# Shaping a helical minibinder against a Fusobacterium DUF3310 protein

The starting design was a 73-residue, three-helix minibinder set against a largely helical face of a DUF3310 domain-containing protein from Fusobacterium. All structures were computer models, and their effects on binding were predicted rather than measured.

Target sequence: MQENPINPNHYKIIIKGNEYEVKDVIEAVIKDIKGIKAGYIFNVLKYVFRAEKKNKKQDYEKAREYLDYIINNYKEEE

Starting design: MSRRERVEARLQQAKRELDRADEAFDRVRSPESERRFRRAFRRFARAFDEYDALVGPEEAREYFERLVQPYLQ

Backbone model:
Amino acid sequence: MQENPINPNHYKIIIKGNEYEVKDVIEAVIKDIKGIKAGYIFNVLKYVFRAEKKNKKQDYEKAREYLDYIINNYKEEE
Amino acid sequence: MSRRERVEARLQQAKRELDRADEAFDRVRSPESERRFRRAFRRFARAFDEYDALVGPEEAREYFERLVQPYLQ
Repeated sequence: MQENPINPNHYKIIIKGNEYEVKDVIEAVIKDIKGIKAGYIFNVLKYVFRAEKKNKKQDYEKAREYLDYIINNYKEEE
Repeated sequence: MSRRERVEARLQQAKRELDRADEAFDRVRSPESERRFRRAFRRFARAFDEYDALVGPEEAREYFERLVQPYLQ
């Protein structure tokens, strides 16, 4: 198994017996989302996916900051 | 230096501070490191909003992907 050199263990996910990298799963989710919102959603999901494997509550607190920004600045007309 | 180049420079500087604040918060959980992270994030978010308004959503998303490229490799 080849590891992601940045943070290999907490950036992997198993789906029905197959191993995937979290970044690939997140990119599938945001594929068609426009603008910087895609980047904030990426970080929300990154922190949520790794929280229990790395920083626990702190990662959820980081995810909250990104999500709060999305909510407070959401523009439906675009 | 053009308007676009100035905005990009501010965005890059804000991103560097956000990375430093994020790492400090990872290393030591304290009210101070949390406040630093929150402040750095707000500055980064404002800088990125300015960039998005200047270049439009397609280019802004492409630039964001470059900022997180180490996580994508």

On binder helix 1, Asp22 and Asp26 faced a basic patch around target Lys62. Helix 2 laid Phe37 and Phe41 along the target helix bearing Glu65 and Tyr69. From helix 3, Arg61 hydrogen-bonded to the target backbone and Phe64 covered target Gly39.

## The basic patch and the binder's tail

The first variant, D22Y with R61W, was predicted to bind worse than the start. Binder Asp22 had formed a salt bridge with target Lys62 and a hydrogen bond with Tyr47, while binder Arg61 had bonded to the backbone of target Ile30, Lys31 and Ile33. Neutral aromatic rings could hardly reproduce that network, though the variant could not be placed reliably enough to tell what changed.

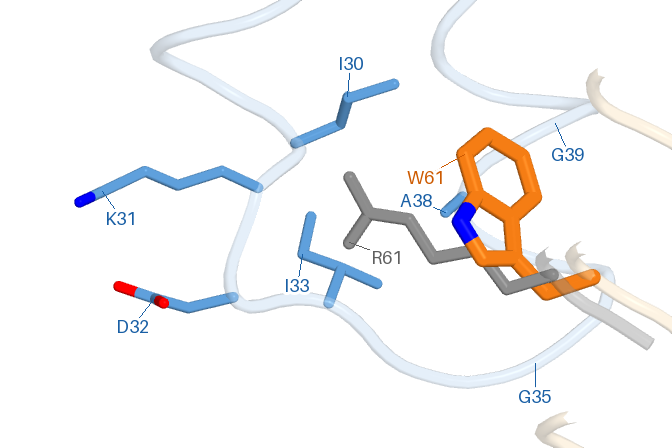
Binder R61W beside target Ile30, Lys31 and Ile33, with the old side chain gray, the new one orange and target residues blue. Throughout, dashed lines are the polar contacts of just the one model drawn; only those that persist from model to model count as bonds in the text.

L72Y scored above the start and became the running best. Binder Leu72 had rested against target Lys23 and Phe42. Tyrosine kept both, reached target Tyr11 and Lys46, and hydrogen-bonded to the Lys23 backbone. A larger ring with a polar tip seemed to suit this mix of aromatics and lysines, although binder Arg61 stopped packing against target Lys31.

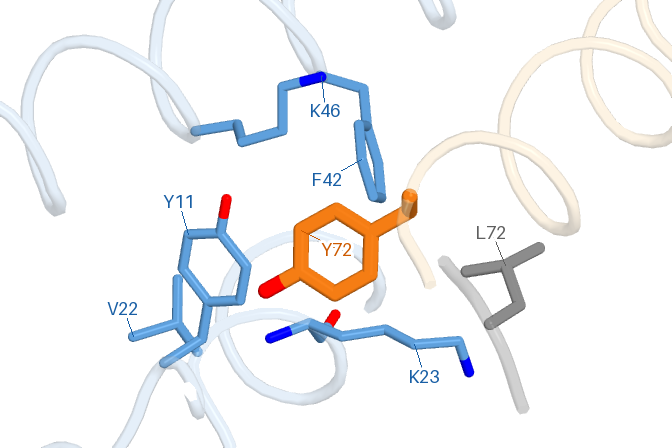
Binder L72Y among target Tyr11, Lys23, Phe42 and Lys46, with the old binder overlaid on the new pose.

Pairing D22Y with P57T was computed to be strongly unfavorable, and no dependable pose emerged. Binder Pro57 had only grazed target Gly35, whereas binder Asp22 had engaged target Tyr47 and Lys62. Tyrosine may have crowded that site, but losing proline could also have altered helix 3.

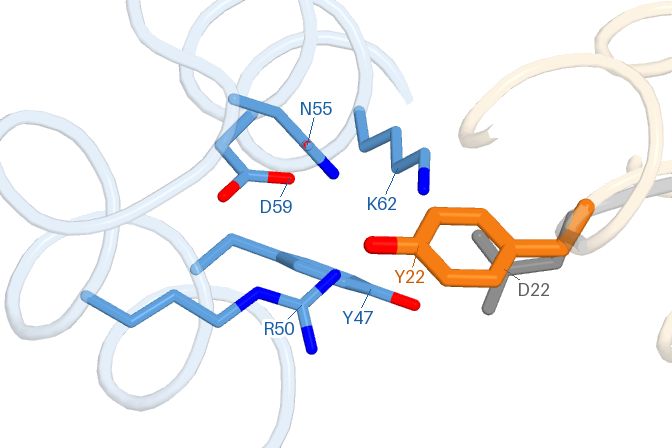
Binder D22Y near target Tyr47 and Lys62, with the variant overlaid on the earlier pose.

## The central aromatic surface

A variant combining R29H, F41R, D52S and F64G scored far below the running best. The original binder residues had met target Gln58, the Tyr66 and Tyr69 region, Ile36, and Gly39 and Tyr40, respectively. The new arrangement was uncertain, but trading two phenylalanines for a charged side chain and a glycine plausibly stripped away much of the nonpolar contact.

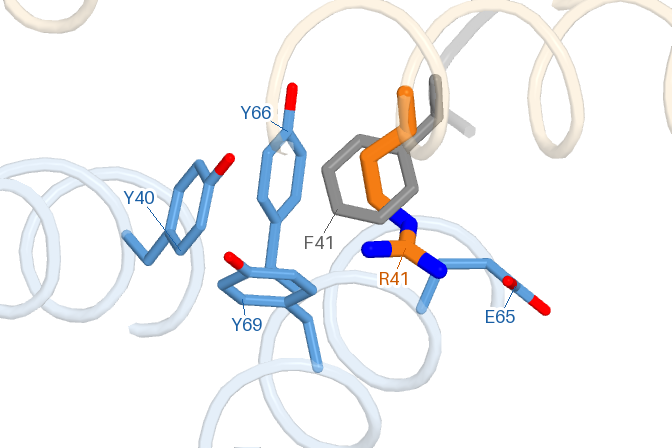
Binder F41R beside target Tyr40, Glu65, Tyr66 and Tyr69.

A60W was predicted to destabilize the complex severely. Binder Ala60 had just brushed target Ile36, and the tryptophan variant had no trustworthy placement. Such light contact apparently did not mean there was room for a double ring.

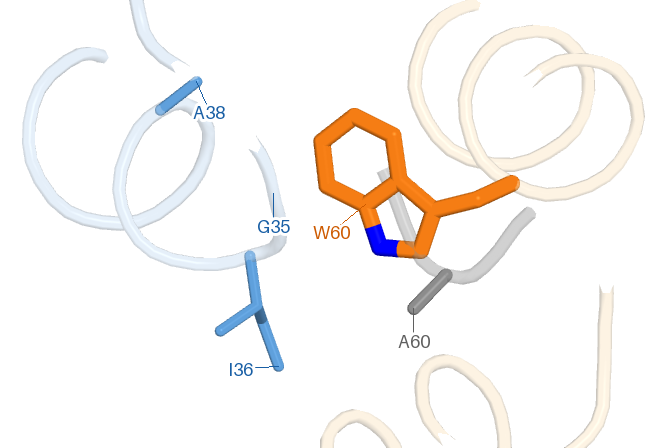
Binder A60W near target Gly35, Ile36 and Ala38.

With F64T, the design was predicted to bind worse. Binder Phe64 had covered target Gly39 and Tyr40, but threonine reached only Gly39. Binder Phe48 picked up target Tyr40, while binder Tyr72 lost its hydrogen bond and its contact with target Lys46. Glycine leaves a shallow hollow on a helix, which a flat ring probably covered better.

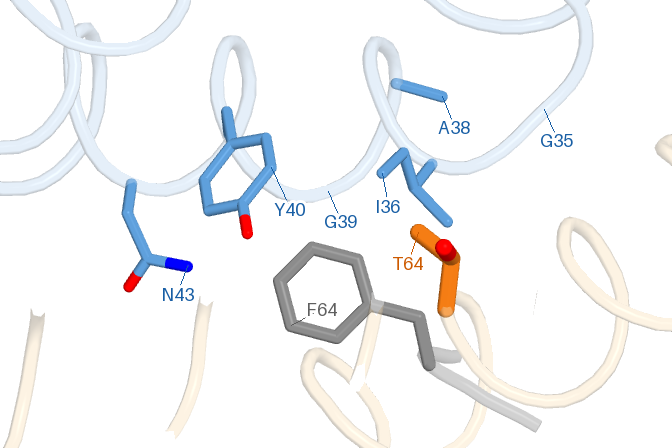
Binder F64T facing target Gly39 and Tyr40.

K15Q was predicted to be roughly neutral and was not kept. Neither side chain at binder position 15 made lasting contact with the target. Elsewhere, binder Phe64 gained target Phe42 while binder Arg61 and Tyr72 shed contacts, with little net effect.

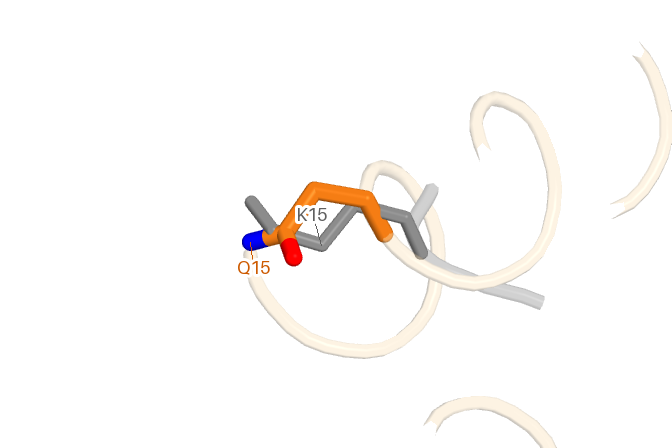
Binder K15Q, with no target residue near enough to draw.

The A45W variant scored far below the running best and could not be positioned with confidence. Binder Ala45 had sat against target Tyr69, so its methyl group may already have filled the available space.

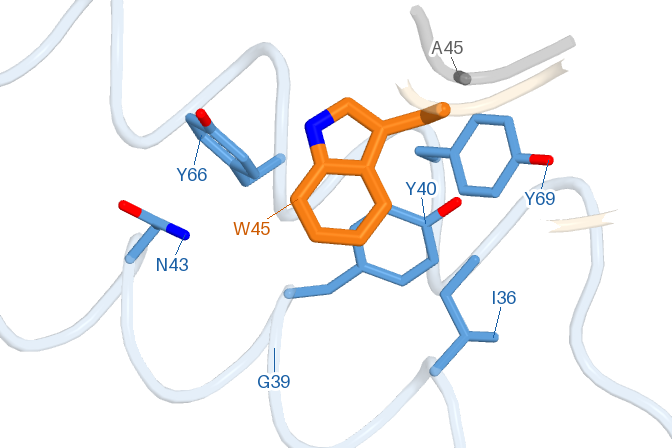
Binder A45W near target Tyr40, Tyr66 and Tyr69.

Together, A45M and R61Q were predicted to be highly deleterious, again leaving the pose unresolved. Methionine may have crowded target Tyr69, while glutamine, shorter than arginine and uncharged, may have missed the backbone of target Ile30, Lys31 and Ile33. Their effects could not be separated.

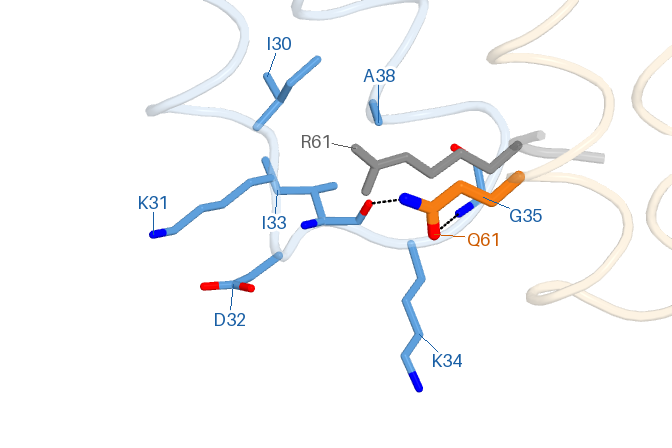
Binder R61Q beside target Ile30, Lys31 and Ile33.

F64L was computed to be very unfavorable, with no reliable model of what replaced the ring's contacts with target Gly39 and Tyr40. Hydrophobicity alone seemed insufficient here. The contacts did not explain why leucine fared worse than threonine.

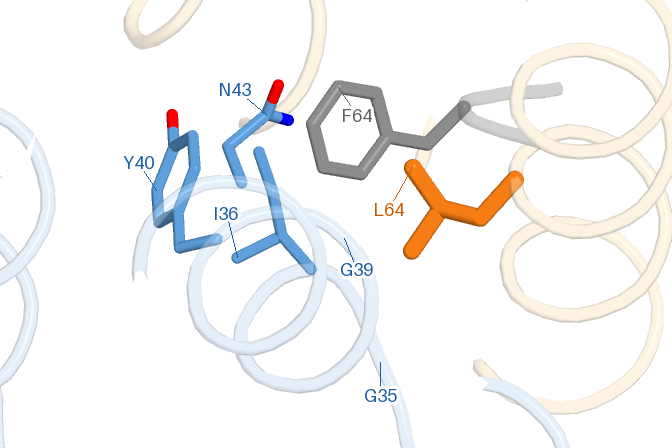
Binder F64L near target Ile36, Gly39 and Tyr40.

## Around target Ile36 and Phe42

The combination of K15R, D22A, D52Q and E59P was predicted to bind far better, and all four were carried forward. Binder Gln52 kept aspartate's contact with target Ile36 and added a hydrogen bond to its backbone, plausibly helped by the longer, neutral side chain. Binder Arg15 and Pro59 had no persistent target contacts.

Binder Ala22 gave up the bonds to target Tyr47 and Lys62, suggesting that any trouble with tyrosine there had come from bulk more than lost charge. Nearby, binder Phe25 gained target Glu61 and binder Arg29 met target Lys57 despite their like charges, while binder Tyr72 lost its hydrogen bond. No single substitution could take the credit.

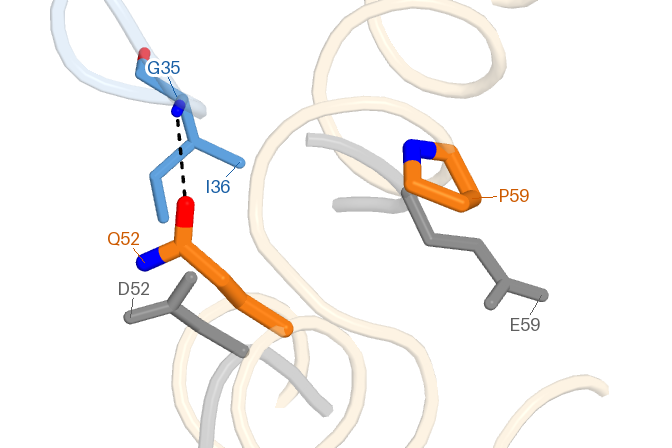
Binder D52Q and E59P with target Gly35 and Ile36.

E65L with Q73N was predicted to stabilize the complex further, giving a new running best. Neither original residue had held a steady target contact, nor did binder Asn73, but binder Leu65 settled against target Ile30 and Phe42. Covering that nonpolar patch was the likeliest benefit, though E65L was not tested alone. Binder Tyr72 left target Phe42, and binder Asp49 gained packing against target Tyr69.

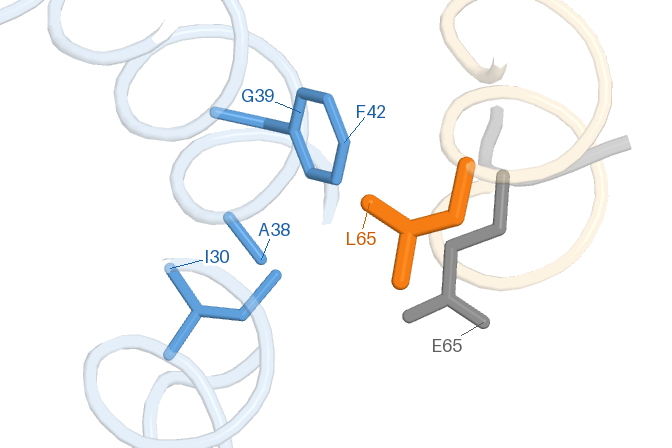
Binder E65L beside target Ile30 and Phe42.

## The aromatic contacts and their polar rim

Introducing R29H, F41L, D49E and F64M was computed to be unfavorable. Binder His29 replaced a salt bridge to target Glu61 with a hydrogen bond, and binder Leu41 lost target Tyr40. Binder Glu49 touched target Ile36 instead of bonding to Tyr69, and binder Phe25 lost its backbone hydrogen bond to target Gln58. These losses may have added up, even though binder Met64 retained phenylalanine's partners.

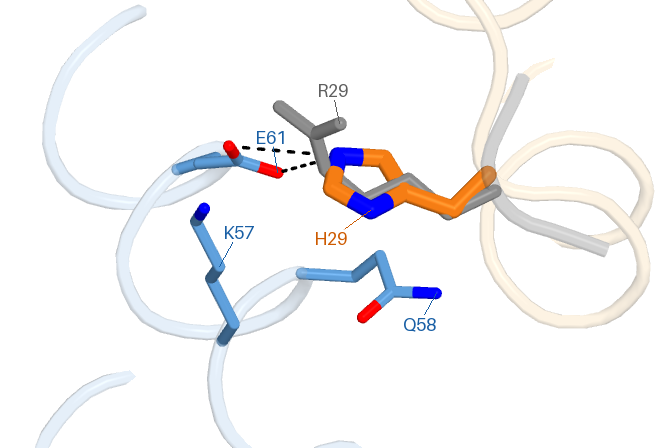
Binder R29H near target Lys57, Gln58 and Glu61.

The variant carrying F41W, F48W, Y71I and Y72N was predicted to bind far worse and yielded no credible pose. Binder Tyr71 and Tyr72 had by then only skimmed the target's N-terminal loop. Binder Phe41 had nestled among target tyrosines and binder Phe48 against target Ile36, so enlarging those rings was one plausible cause.

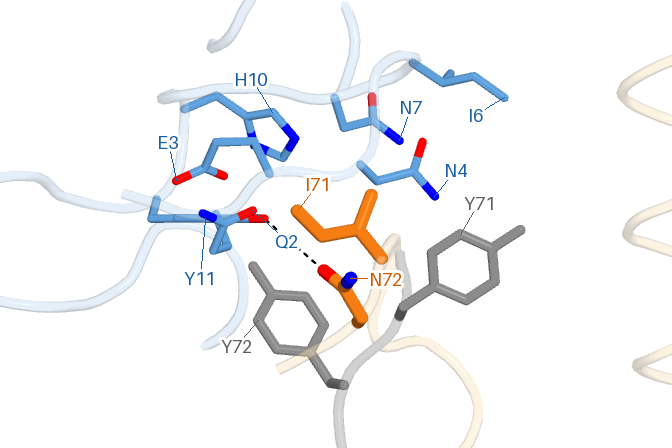
Binder Y71I and Y72N near target Ile6, Asn7 and Tyr11.

On its own, F64N scored far below the running best. Asparagine hydrogen-bonded to the backbone of target Ile36 but abandoned Gly39 and Tyr40, and binder Asp49 stopped packing against target Tyr69. Even with binder Arg61 regaining a bond to target Lys31, polar contacts apparently could not replace the ring's broad coverage.

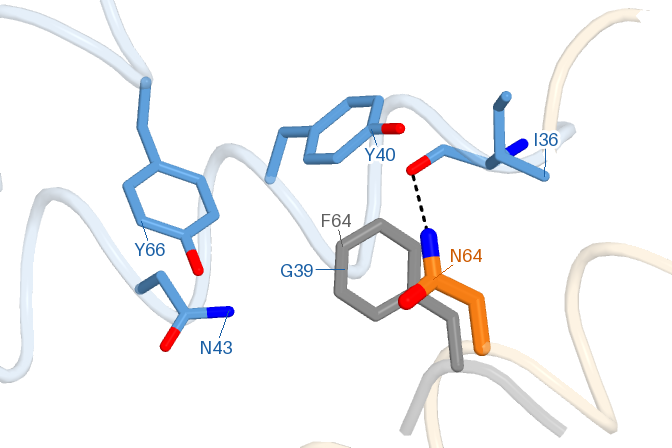
Binder F64N beside target Ile36, Gly39 and Tyr40.

D26E, F41L, A45E and Y72L were jointly predicted to be deleterious. Binder Glu26 added a salt bridge to target Arg50 but lost Asn55. Binder Leu41 lost target Tyr40 and Tyr69, binder Glu45 put a charge against those rings, and binder Leu72 made no sustained contact. Poorer aromatic packing may have outweighed the added salt bridge.

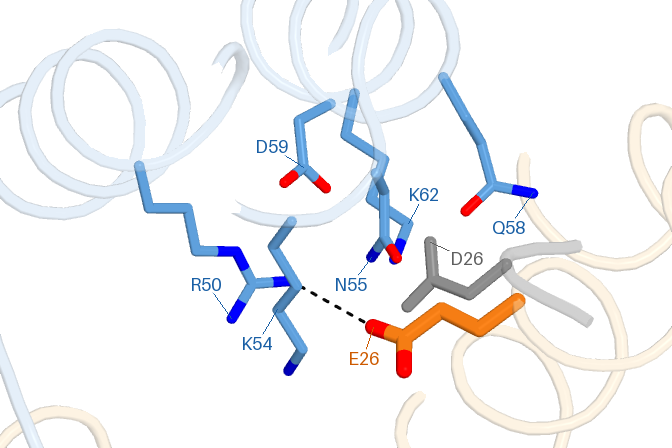
Binder D26E among target Arg50, Asn55, Asp59 and Lys62.

## The whole interface

The best design overall carried L72Y, K15R, D22A, D52Q, E59P, E65L and Q73N, and was predicted to bind far better than the start, with a confidently modelled interface.

Final design: MSRRERVEARLQQARRELDRAAEAFDRVRSPESERRFRRAFRRFARAFDEYQALVGPEPAREYFLRLVQPYYN

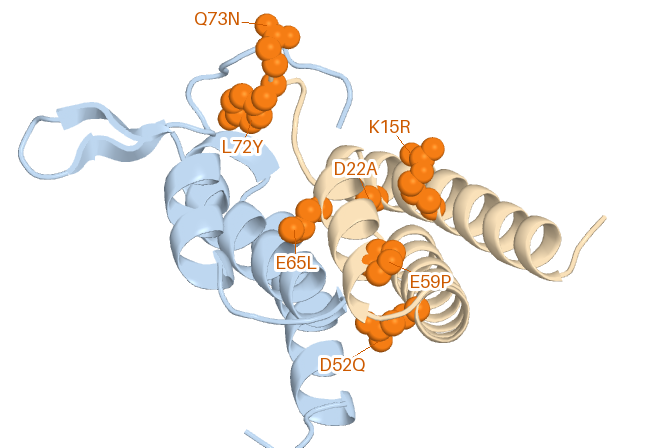
The final complex, with the target pale blue, the binder pale orange and substituted side chains as orange spheres.

The predictions favored a nonpolar center, with binder Phe41 against target Tyr40, Tyr66 and Tyr69, binder Phe48 on target Ile36, and binder Phe64 over target Gly39. Phe64 had the clearest support, since every single substitution tried there scored lower. Binder Leu65, covering target Ile30 and Phe42, and binder Gln52, bonding to the target backbone, both arrived in favorable combinations. Tyrosine at binder position 72 helped when introduced, although its contacts later faded.

Around that center, the favored design paired binder Asp26 with target Lys62, binder Arg29 and Arg38 with target Glu61 and Glu65, binder Asp49 with target Tyr69, and binder Arg61 with the target backbone. The predictions argued for small side chains at binder positions 45 and 60, and probably 22, and against adding bulk there or trading the central rings for smaller or polar groups.